# Mutating a minibinder against a Knr4/Smi1-like protein

The target is a Knr4/Smi1-like domain-containing protein from Cyanophyceae.

Target sequence: MSIVTNHPLDFLKNNLKDNKPCSLNEVRELEKALDISLPQVYIDLLLILGHGARDFWKGEDCFFKHLPSLQVWAAELLDEDKSLVKLPSDAFVFFMHQGYQFSFFKTSEGQDPPIYHYSEGQNNKIFVQIHDCFSDFLEAEINLFSEYN

Starting minibinder: MSEEEFTEEELRWLEEQKARIVEEAKARMLAHGIPEDLAERFAEELRDAALYATFEHDGERQDPGRLSAEERLALFHINIQRDLEAFLAQQAQ

Co-folded model of the target and the binder:
């Protein structure tokens, strides 16, 4: 059954193999290091699989060890692409695919915030809101994973 | 660890499946109202990326011999879907 009956976090917690969670202390240290307050839904994700899973998000730059670097890499990508947009001051980049597209949320937009996306090589060179909230992003990722795994 | 190359049969199978995946992506673009000439230009980009998708993930390089043909195809499929979704999102702007 591929239906997420309550919340995508419950699916990820209960249906993946070899989840490697962050500790809460690791999350708090990240918040201190970056001087940010992370949304609760994202904190919960890190507490479920922040250090990885066997197959989920294989090959993606989205796990705890990458998070500080993603902030820099996303800004560098915008510069390399000669983009007119810049990351908002409250942006937190949480997902980068193959070095040419990334997703972020704004820490000021609640505990389950909208998701924005940038991809290199677009004529528009803009951020696009791709999901109304982080939970919707997770559901889409679970569906993508389930279809091809 | 694994140093084995794909057999000629595996490479042919992989290329056939990748071509099918790109044609399905094109069909989906057309179903979303993307003009034929734009859909074909994007499909050509996807075809060109297919060679890179069979070797490595850009984040942290993996040994080219670590992935089975099926694993490469699954990752290629996911990569194509990510590129297609990004393209469709931009076109909706």
């Amino acid at each position: 059954m591929s239906i997420v009956t309550n919340h995508p976090l419950d699916f990820l917690k209960n249906n993946l193999k070899d989840n490697k969670p962050c500790s809460l202390n690791e999350v708090r240290e990240l918040e201190k290091a970056l001087d940010i307050s992370l949304p609760q839904v994202y904190i919960d994700l890190l507490l479920i699989l922040g250090h990885g899973a066997r197959d989920f998000w294989k090959g993606e730059d989205c796990f705890f060890k990458h998070l500080p670097s993603l902030q820099v890499w996303a800004a560098e990508l915008l510069d390399e692409d000669k983009s007119l947009v810049k990351l908002p001051s409250d942006a937190f980049v949480f997902f980068m695919h193959q070095g040419y597209q990334f997703s972020f949320f704004k820490t000021s937009e609640g505990q389950d915030p909208p998701i924005y996306h940038y991809s290199e090589g677009q004529n528009n060179k803009i951020f696009v809101q791709i999901h109304d909230c982080f939970s919707d992003f997770l559901e889409a990722e679970i569906n993508l994973f389930s279809e091809y795994n | 660890m694994s140093e084995e190359e794909f057999t000629e049969e595996e490479l042919r199978w992989l290329e056939e499946q990748k071509a099918r995946i790109v044609e399905e992506a094109k069909a989906r673009m057309l179903a979303h109202g993307i003009p034929e000439d734009l859909a074909e230009r994007f499909a050509e980009e996807l075809r060109d990326a297919a060679l890179y998708a069979t070797f490595e993930h850009d984040g942290e390089r993996q040994d080219p011999g670590r992935l089975s043909a099926e694993e490469r195809l699954a990752l290629f499929h996911i990569n194509i879907q990510r590129d297609l979704e990004a393209f469709l999102a931009q076109q909706a702007q």

All structures and binding effects described here come from computation, and none has been measured.

## Helix 3 and the binder's loops

The first candidate is E56K+N79M, compared with the starting design, which serves as the reference until something beats it. Binder E56 is a loop residue with no stable contact, while N79, in helix 3, rests against target H97. The pair is predicted to be very harmful. No reliable bound arrangement emerges, so the charge reversal and the loss of the amide cannot be told apart.

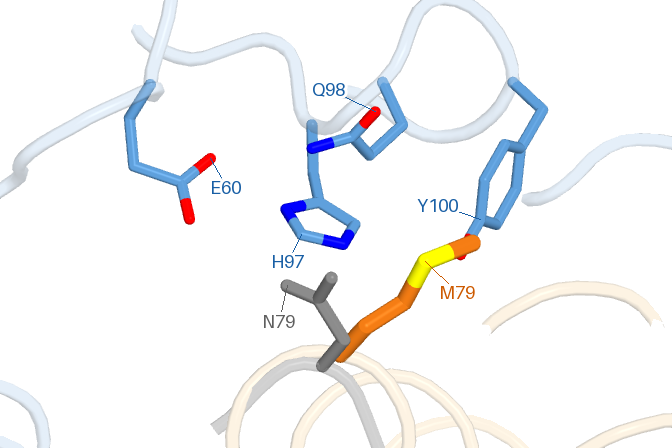
N79M overlaid on the reference pose near target E60, H97, Q98 and Y100, with the old side chain gray, the new one orange and target residues blue. In every panel, a dashed line is a polar contact in that particular model; some don't hold up in repeat predictions, and the text doesn't count them.

In D58N+R82K, binder D58 has no lasting partner, but R82 forms salt bridges with target E60 and E141 and lies against F95, H97 and L144. Computed binding drops sharply, and the binder cannot be placed with confidence. Lysine keeps the charge, but its single amino group may not span two carboxylates as arginine's broad guanidinium does.

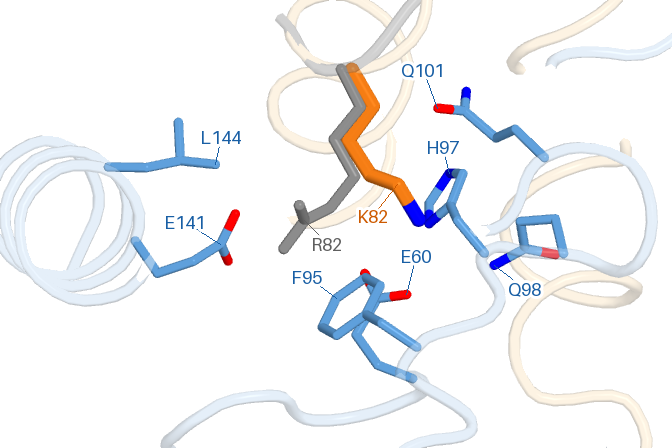
R82K overlaid on the reference pose among target E60, F95, H97, E141 and L144.

Q17F+Q93R changes a helix 1 residue that makes no steady contact and the binder's last residue, which touches target I126 and V128. It underperforms in silico. F17 finds no partner, and R93 keeps only V128. A charged group may suit this hydrophobic patch less well.

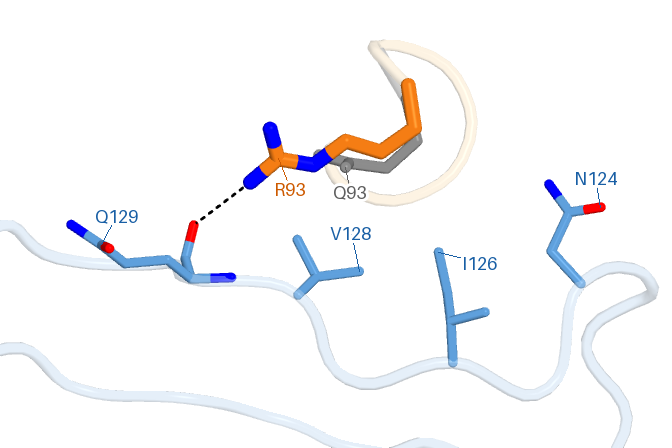
Q93R beside target I126 and V128.

Next is H57N+D83N. Binder H57 has no stable contact, whereas D83 hydrogen-bonds to target Y100 and Q101 and leans on the Y100 ring. The modelled interaction gets much weaker, leaving no dependable pose. Asparagine has nearly the shape of aspartate, so the charged acceptor may matter, although H57N could also be responsible.

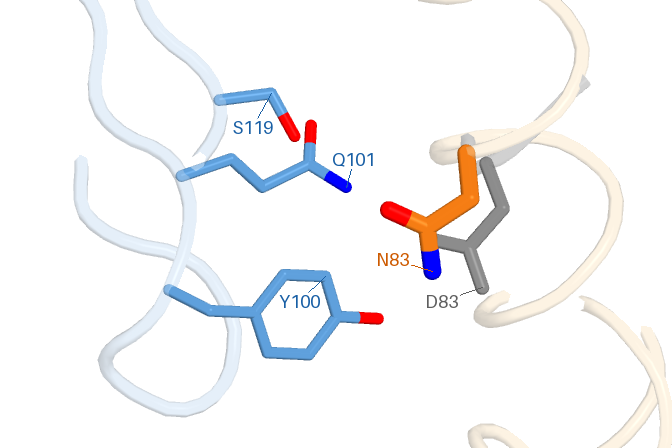
D83N overlaid on the reference pose near target Y100, Q101 and S119.

W13L+D58A replaces two binder residues, in helix 1 and a loop, that have no regular contact with the target. Computed binding goes far down, and no convincing complex forms. The contacts do not explain this; the binder's own fold may be disturbed.

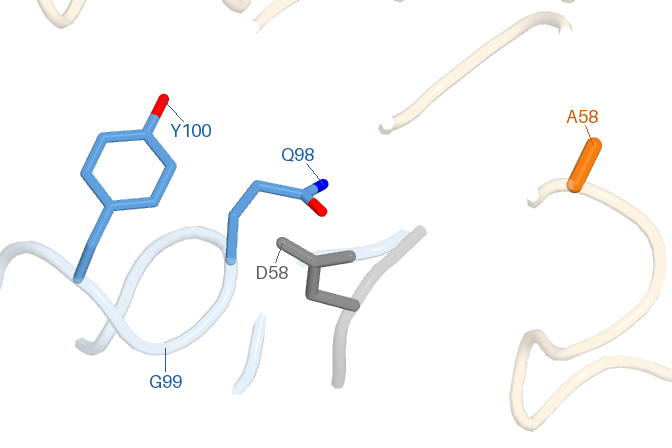
D58A overlaid on the reference pose near target Q98, G99 and Y100.

G59E+I78L pairs a binder loop glycine that has no steady partner with an isoleucine that sits against target L144 and Y148. This candidate underperforms badly in silico, and its placement is uncertain. Leucine's different branching may fit poorly, or the loop may need glycine's backbone freedom.

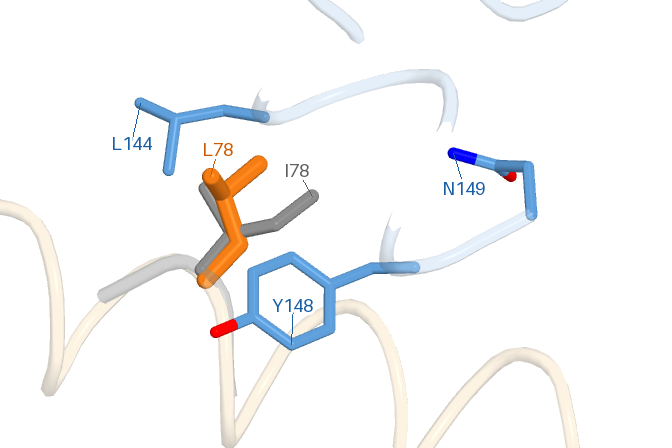
I78L beside target L144, Y148 and N149.

## Around target K58

Neither binder residue changed in D58P+E71D touches the target consistently. The modelled interaction weakens greatly. D71 gains a salt bridge to target K58, and in a shifted pose binder L67 reaches K58 while L75 meets target E60 and H97. However, R82 leaves H97 and L144, and D83 loses its hydrogen bond to Y100. The new contacts appear to be a poor trade for these.

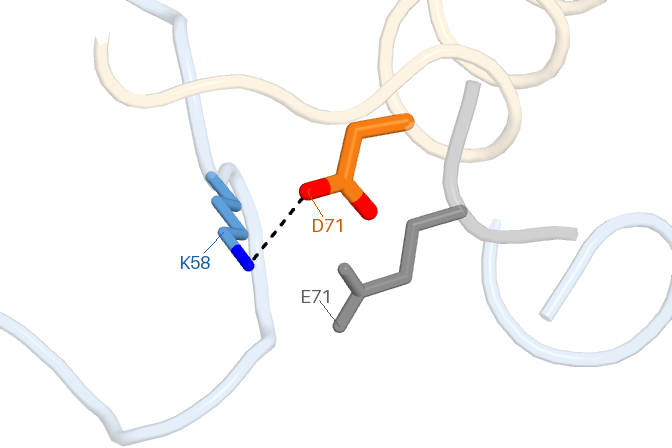
E71D beside target K58.

E60S+L67V alters two binder loop residues: E60 grazes target K65, and L67 grazes target K58. The pair is predicted to be harmless but brings no gain, so the reference stays. S60 has no stable contact and V67 still brushes K58, suggesting that these marginal contacts contribute little.

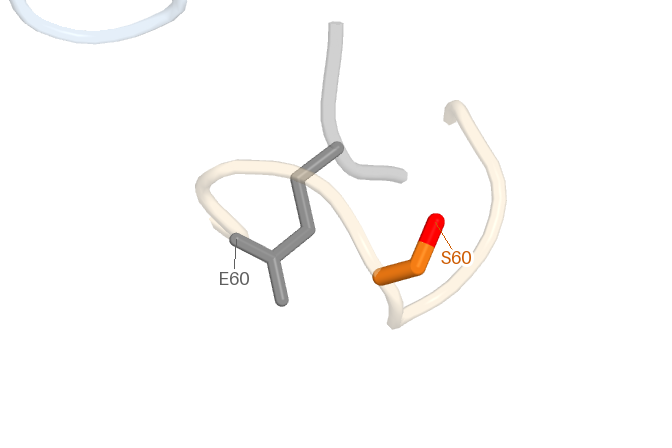
E60S, with the old binder overlaid on the new pose and no target residue close enough to draw.

## Target H97 and the surface from H117 to Y148

D58N+N79W returns to binder D58, which has no steady partner, and N79, which rests on target H97. It outperforms the reference in silico and replaces it, with both mutations carried forward. N58 hydrogen-bonds to target E76, and W79 covers H97 and Q98, while binder Q81 loses Y148. A broad, rigid ring may suit this site better than flexible methionine, and neutral asparagine can approach a glutamate that aspartate would repel. Neither mutation is tested alone, but the result points toward R82K as the problem in the earlier D58N candidate.

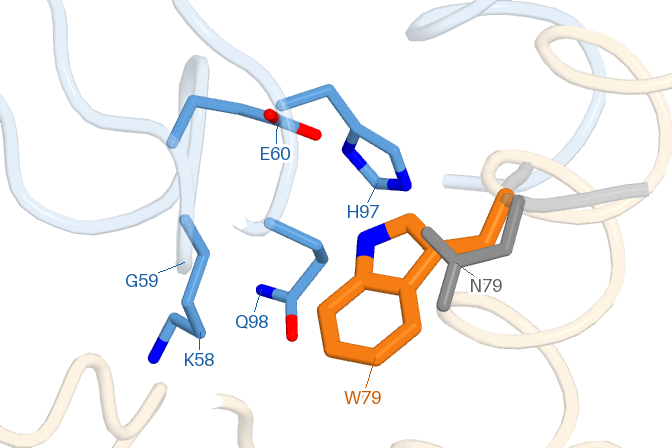
N79W beside target G59, E60, H97 and Q98.

In Q81M+A86I, binder Q81 now touches target L144, and A86 touches H117. Computed binding goes up, and this candidate becomes the reference, keeping all four mutations so far. M81 lies against Y148, and I86 reaches I130 as well as H117, so added hydrophobic contact plausibly helps. The pose also moves: binder R28 hydrogen-bonds to Y148, Q62 meets K58 and E85 meets L144. Binder H57, P64 and R82 lose target W73, K58 and H97, respectively.

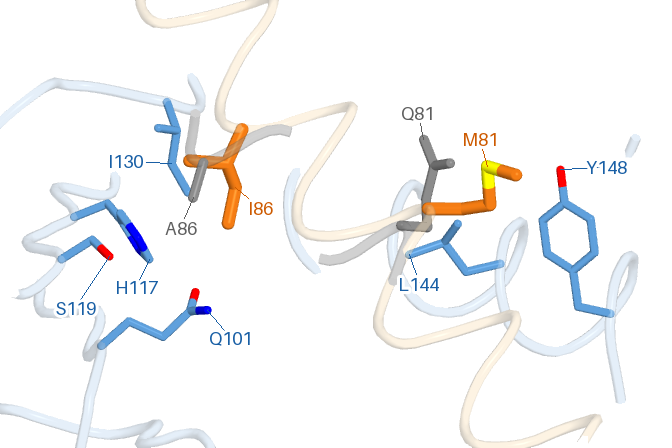
Q81M and A86I with target H117, I130, L144 and Y148.

H57I+A74L changes binder H57, now without a stable contact, and A74, which just skims target Y148 and N149. A large fall in binding is predicted. I57 only brushes target G59 and D61, L74 gains nothing over alanine, and binder Q62 loses K58. These small differences do not readily explain the size of the drop.

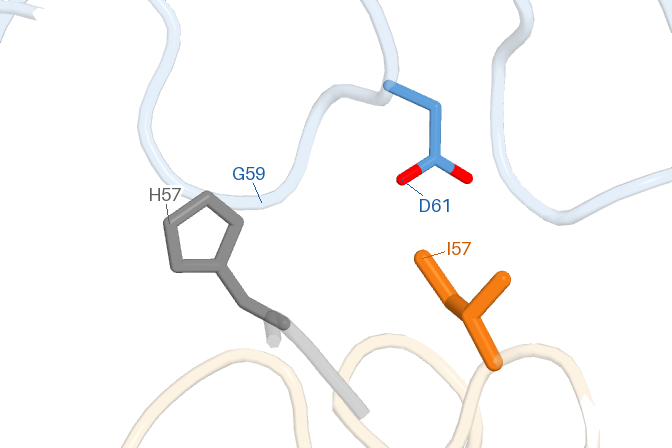
H57I near target G59 and D61, with the old binder overlaid on the new pose.

Both binder residues in I78N+E85I lie against target L144. The modelled interaction becomes far weaker, with no trustworthy pose. Asparagine puts a polar amide against a hydrophobic surface, which is a plausible cost. Since the leucine candidate also fared badly, position 78 may need isoleucine's shape as well as its nonpolar character, though both results involve a second mutation.

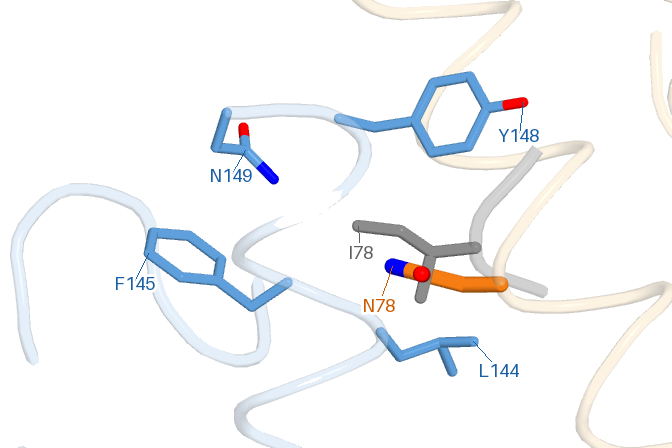
I78N beside target L144, F145, Y148 and N149.

H77F+M81F replaces two binder residues that contact target Y148. It is predicted to be strongly harmful. F77 touches E147 and Y148, but F81 leaves Y148 and only grazes L144. The pose shifts, bringing binder A74 onto Y148, and R28 swaps its Y148 hydrogen bond for a salt bridge to E147. Two rigid phenyl rings may fit around the tyrosine less well than histidine and an adaptable methionine.

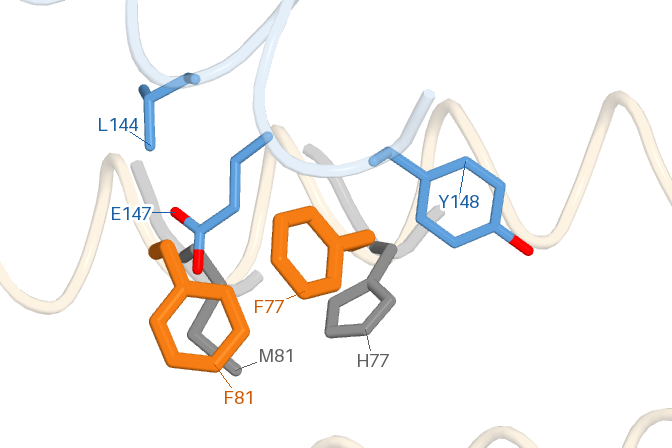
H77F and M81F beside target L144, E147 and Y148.

## Target E60, E141 and their neighbours

In H77W+R82K, binder H77 rests on target Y148, and R82 bridges E60 and E141 while touching F95 and L144. Computed binding falls steeply, and no credible pose remains. Tryptophan may be too bulky, but a second poor result with lysine suggests that positive charge alone is insufficient at position 82.

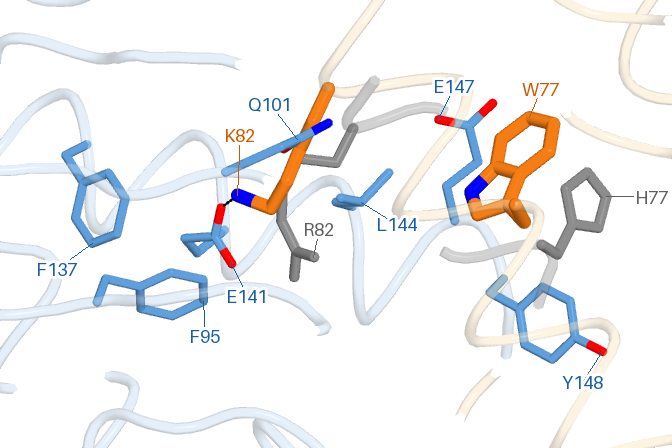
R82K and H77W with target F95, E141, L144, E147 and Y148.

L75K+R82S changes the same arginine along with binder L75, which lies against target K58. The candidate does far worse than the reference in silico and has no well-defined placement. Serine cannot form either salt bridge, and K75 would put a positive charge beside the target's lysine. Both could contribute.

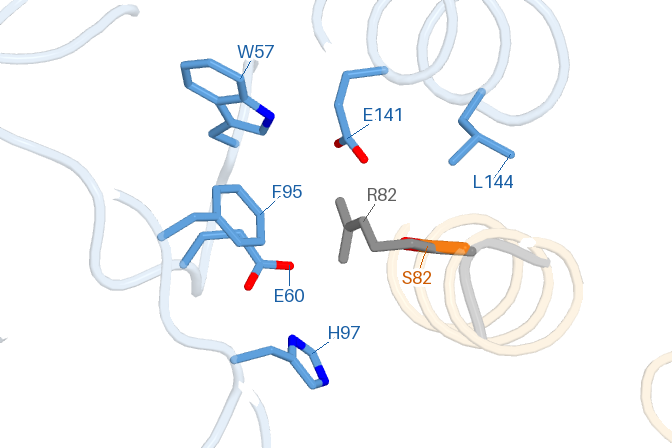
R82S overlaid on the reference pose among target W57, E60, F95, H97, E141 and L144.

E85R+I86A concerns binder E85, on target L144, and I86, on H117 and I130. The modelled interaction is much weaker. R85 forms a salt bridge with E141, but A86 keeps only H117, and the binder loses both the R28 hydrogen bond to Y148 and the Q62 contact with K58. The lost packing probably matters, and R85 may compete with R82 for the same glutamate.

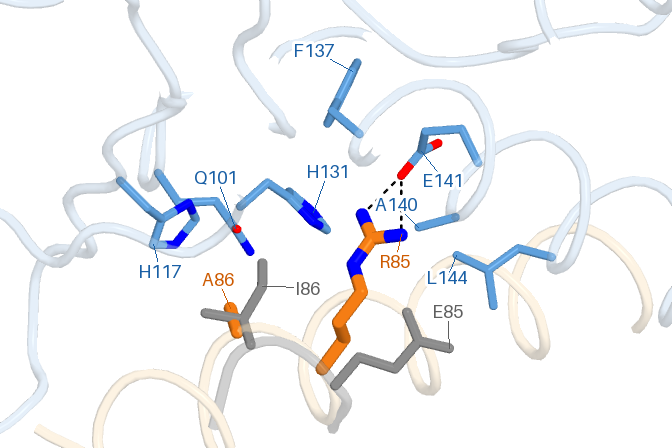
E85R and I86A with target H117, A140, E141 and L144.

In T54I+M81R, binder T54 makes a backbone hydrogen bond with target Q98, and M81 lies on Y148. Computed binding goes down substantially. R81 gains a salt bridge to E147 and both touches and hydrogen-bonds to Y148, while binder P64 regains K58. Yet I54 has no stable contact, and binder R28, Q62 and E85 lose Y148, K58 and L144, respectively. Once more, a new salt bridge seems unable to repay losses spread across the interface.

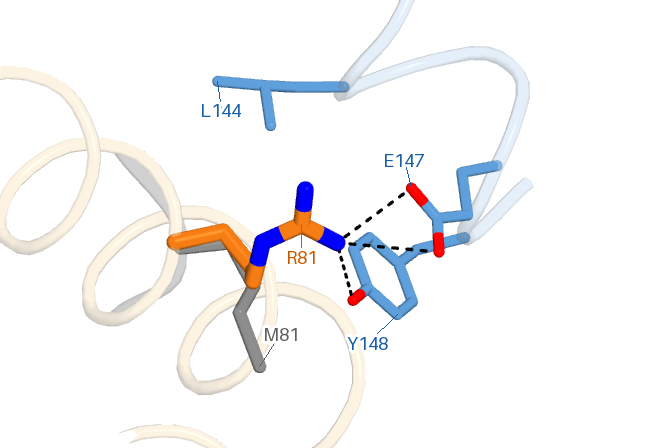
M81R beside target L144, E147 and Y148.

A74G+R82A shortens binder A74, at the fringe of target Y148 and N149, and R82, which bridges E60 and E141. The pair is predicted to be severely harmful, and the binder has no reliable position. Alanine offers neither arginine's charge nor its reach, and glycine may also destabilize helix 3.

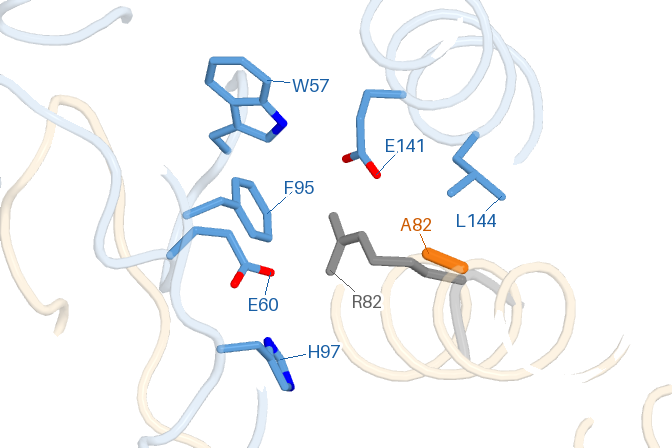
R82A overlaid on the reference pose among target E60, F95, H97, E141 and L144.

## What the target asks of a binder

The best design is the starting sequence with D58N+N79W+Q81M+A86I. It far outperforms the start in silico, and its interface is modelled with confidence.

Final minibinder: MSEEEFTEEELRWLEEQKARIVEEAKARMLAHGIPEDLAERFAEELRDAALYATFEHNGERQDPGRLSAEERLALFHIWIMRDLEIFLAQQAQ

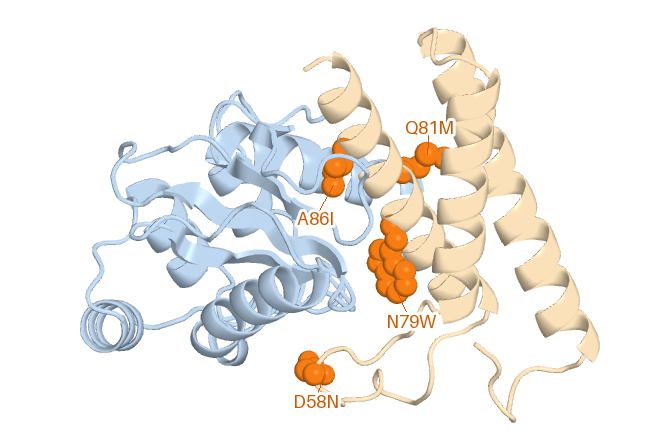
The final complex, with the target pale blue, the binder pale orange and the side chains that differ from the start as orange spheres.

The predictions favor an interface carried by helix 3, with arginine at binder position 82 linking target E60 and E141 and lying against F95 and L144. Every candidate that replaces it loses a reliable pose. Nearby, they favor tryptophan at 79, which in the final model touches target H97 and hydrogen-bonds to E60, and aspartate at 83, which hydrogen-bonds to Q101.

On target L144 and Y148, the favored binder residues are isoleucine at 78, histidine at 77 and methionine at 81, with E85 against L144 and R28 hydrogen-bonded to Y148. Isoleucine at 86 supplies a larger hydrophobic side chain for target H117 and I130, and binder A89, Q90 and Q93 extend the contact over I130 and V128. The polar loop residues T54 and Q62 add contacts with target Q98 and K58.

The predictions argue against crowding Y148 with larger rings, making position 78 polar, and gaining salt bridges at the expense of existing packing and hydrogen bonds. Even residues without target contacts, such as binder W13 and G59, may not be free to change. Because every candidate carries two mutations, these preferences for individual positions remain inferences.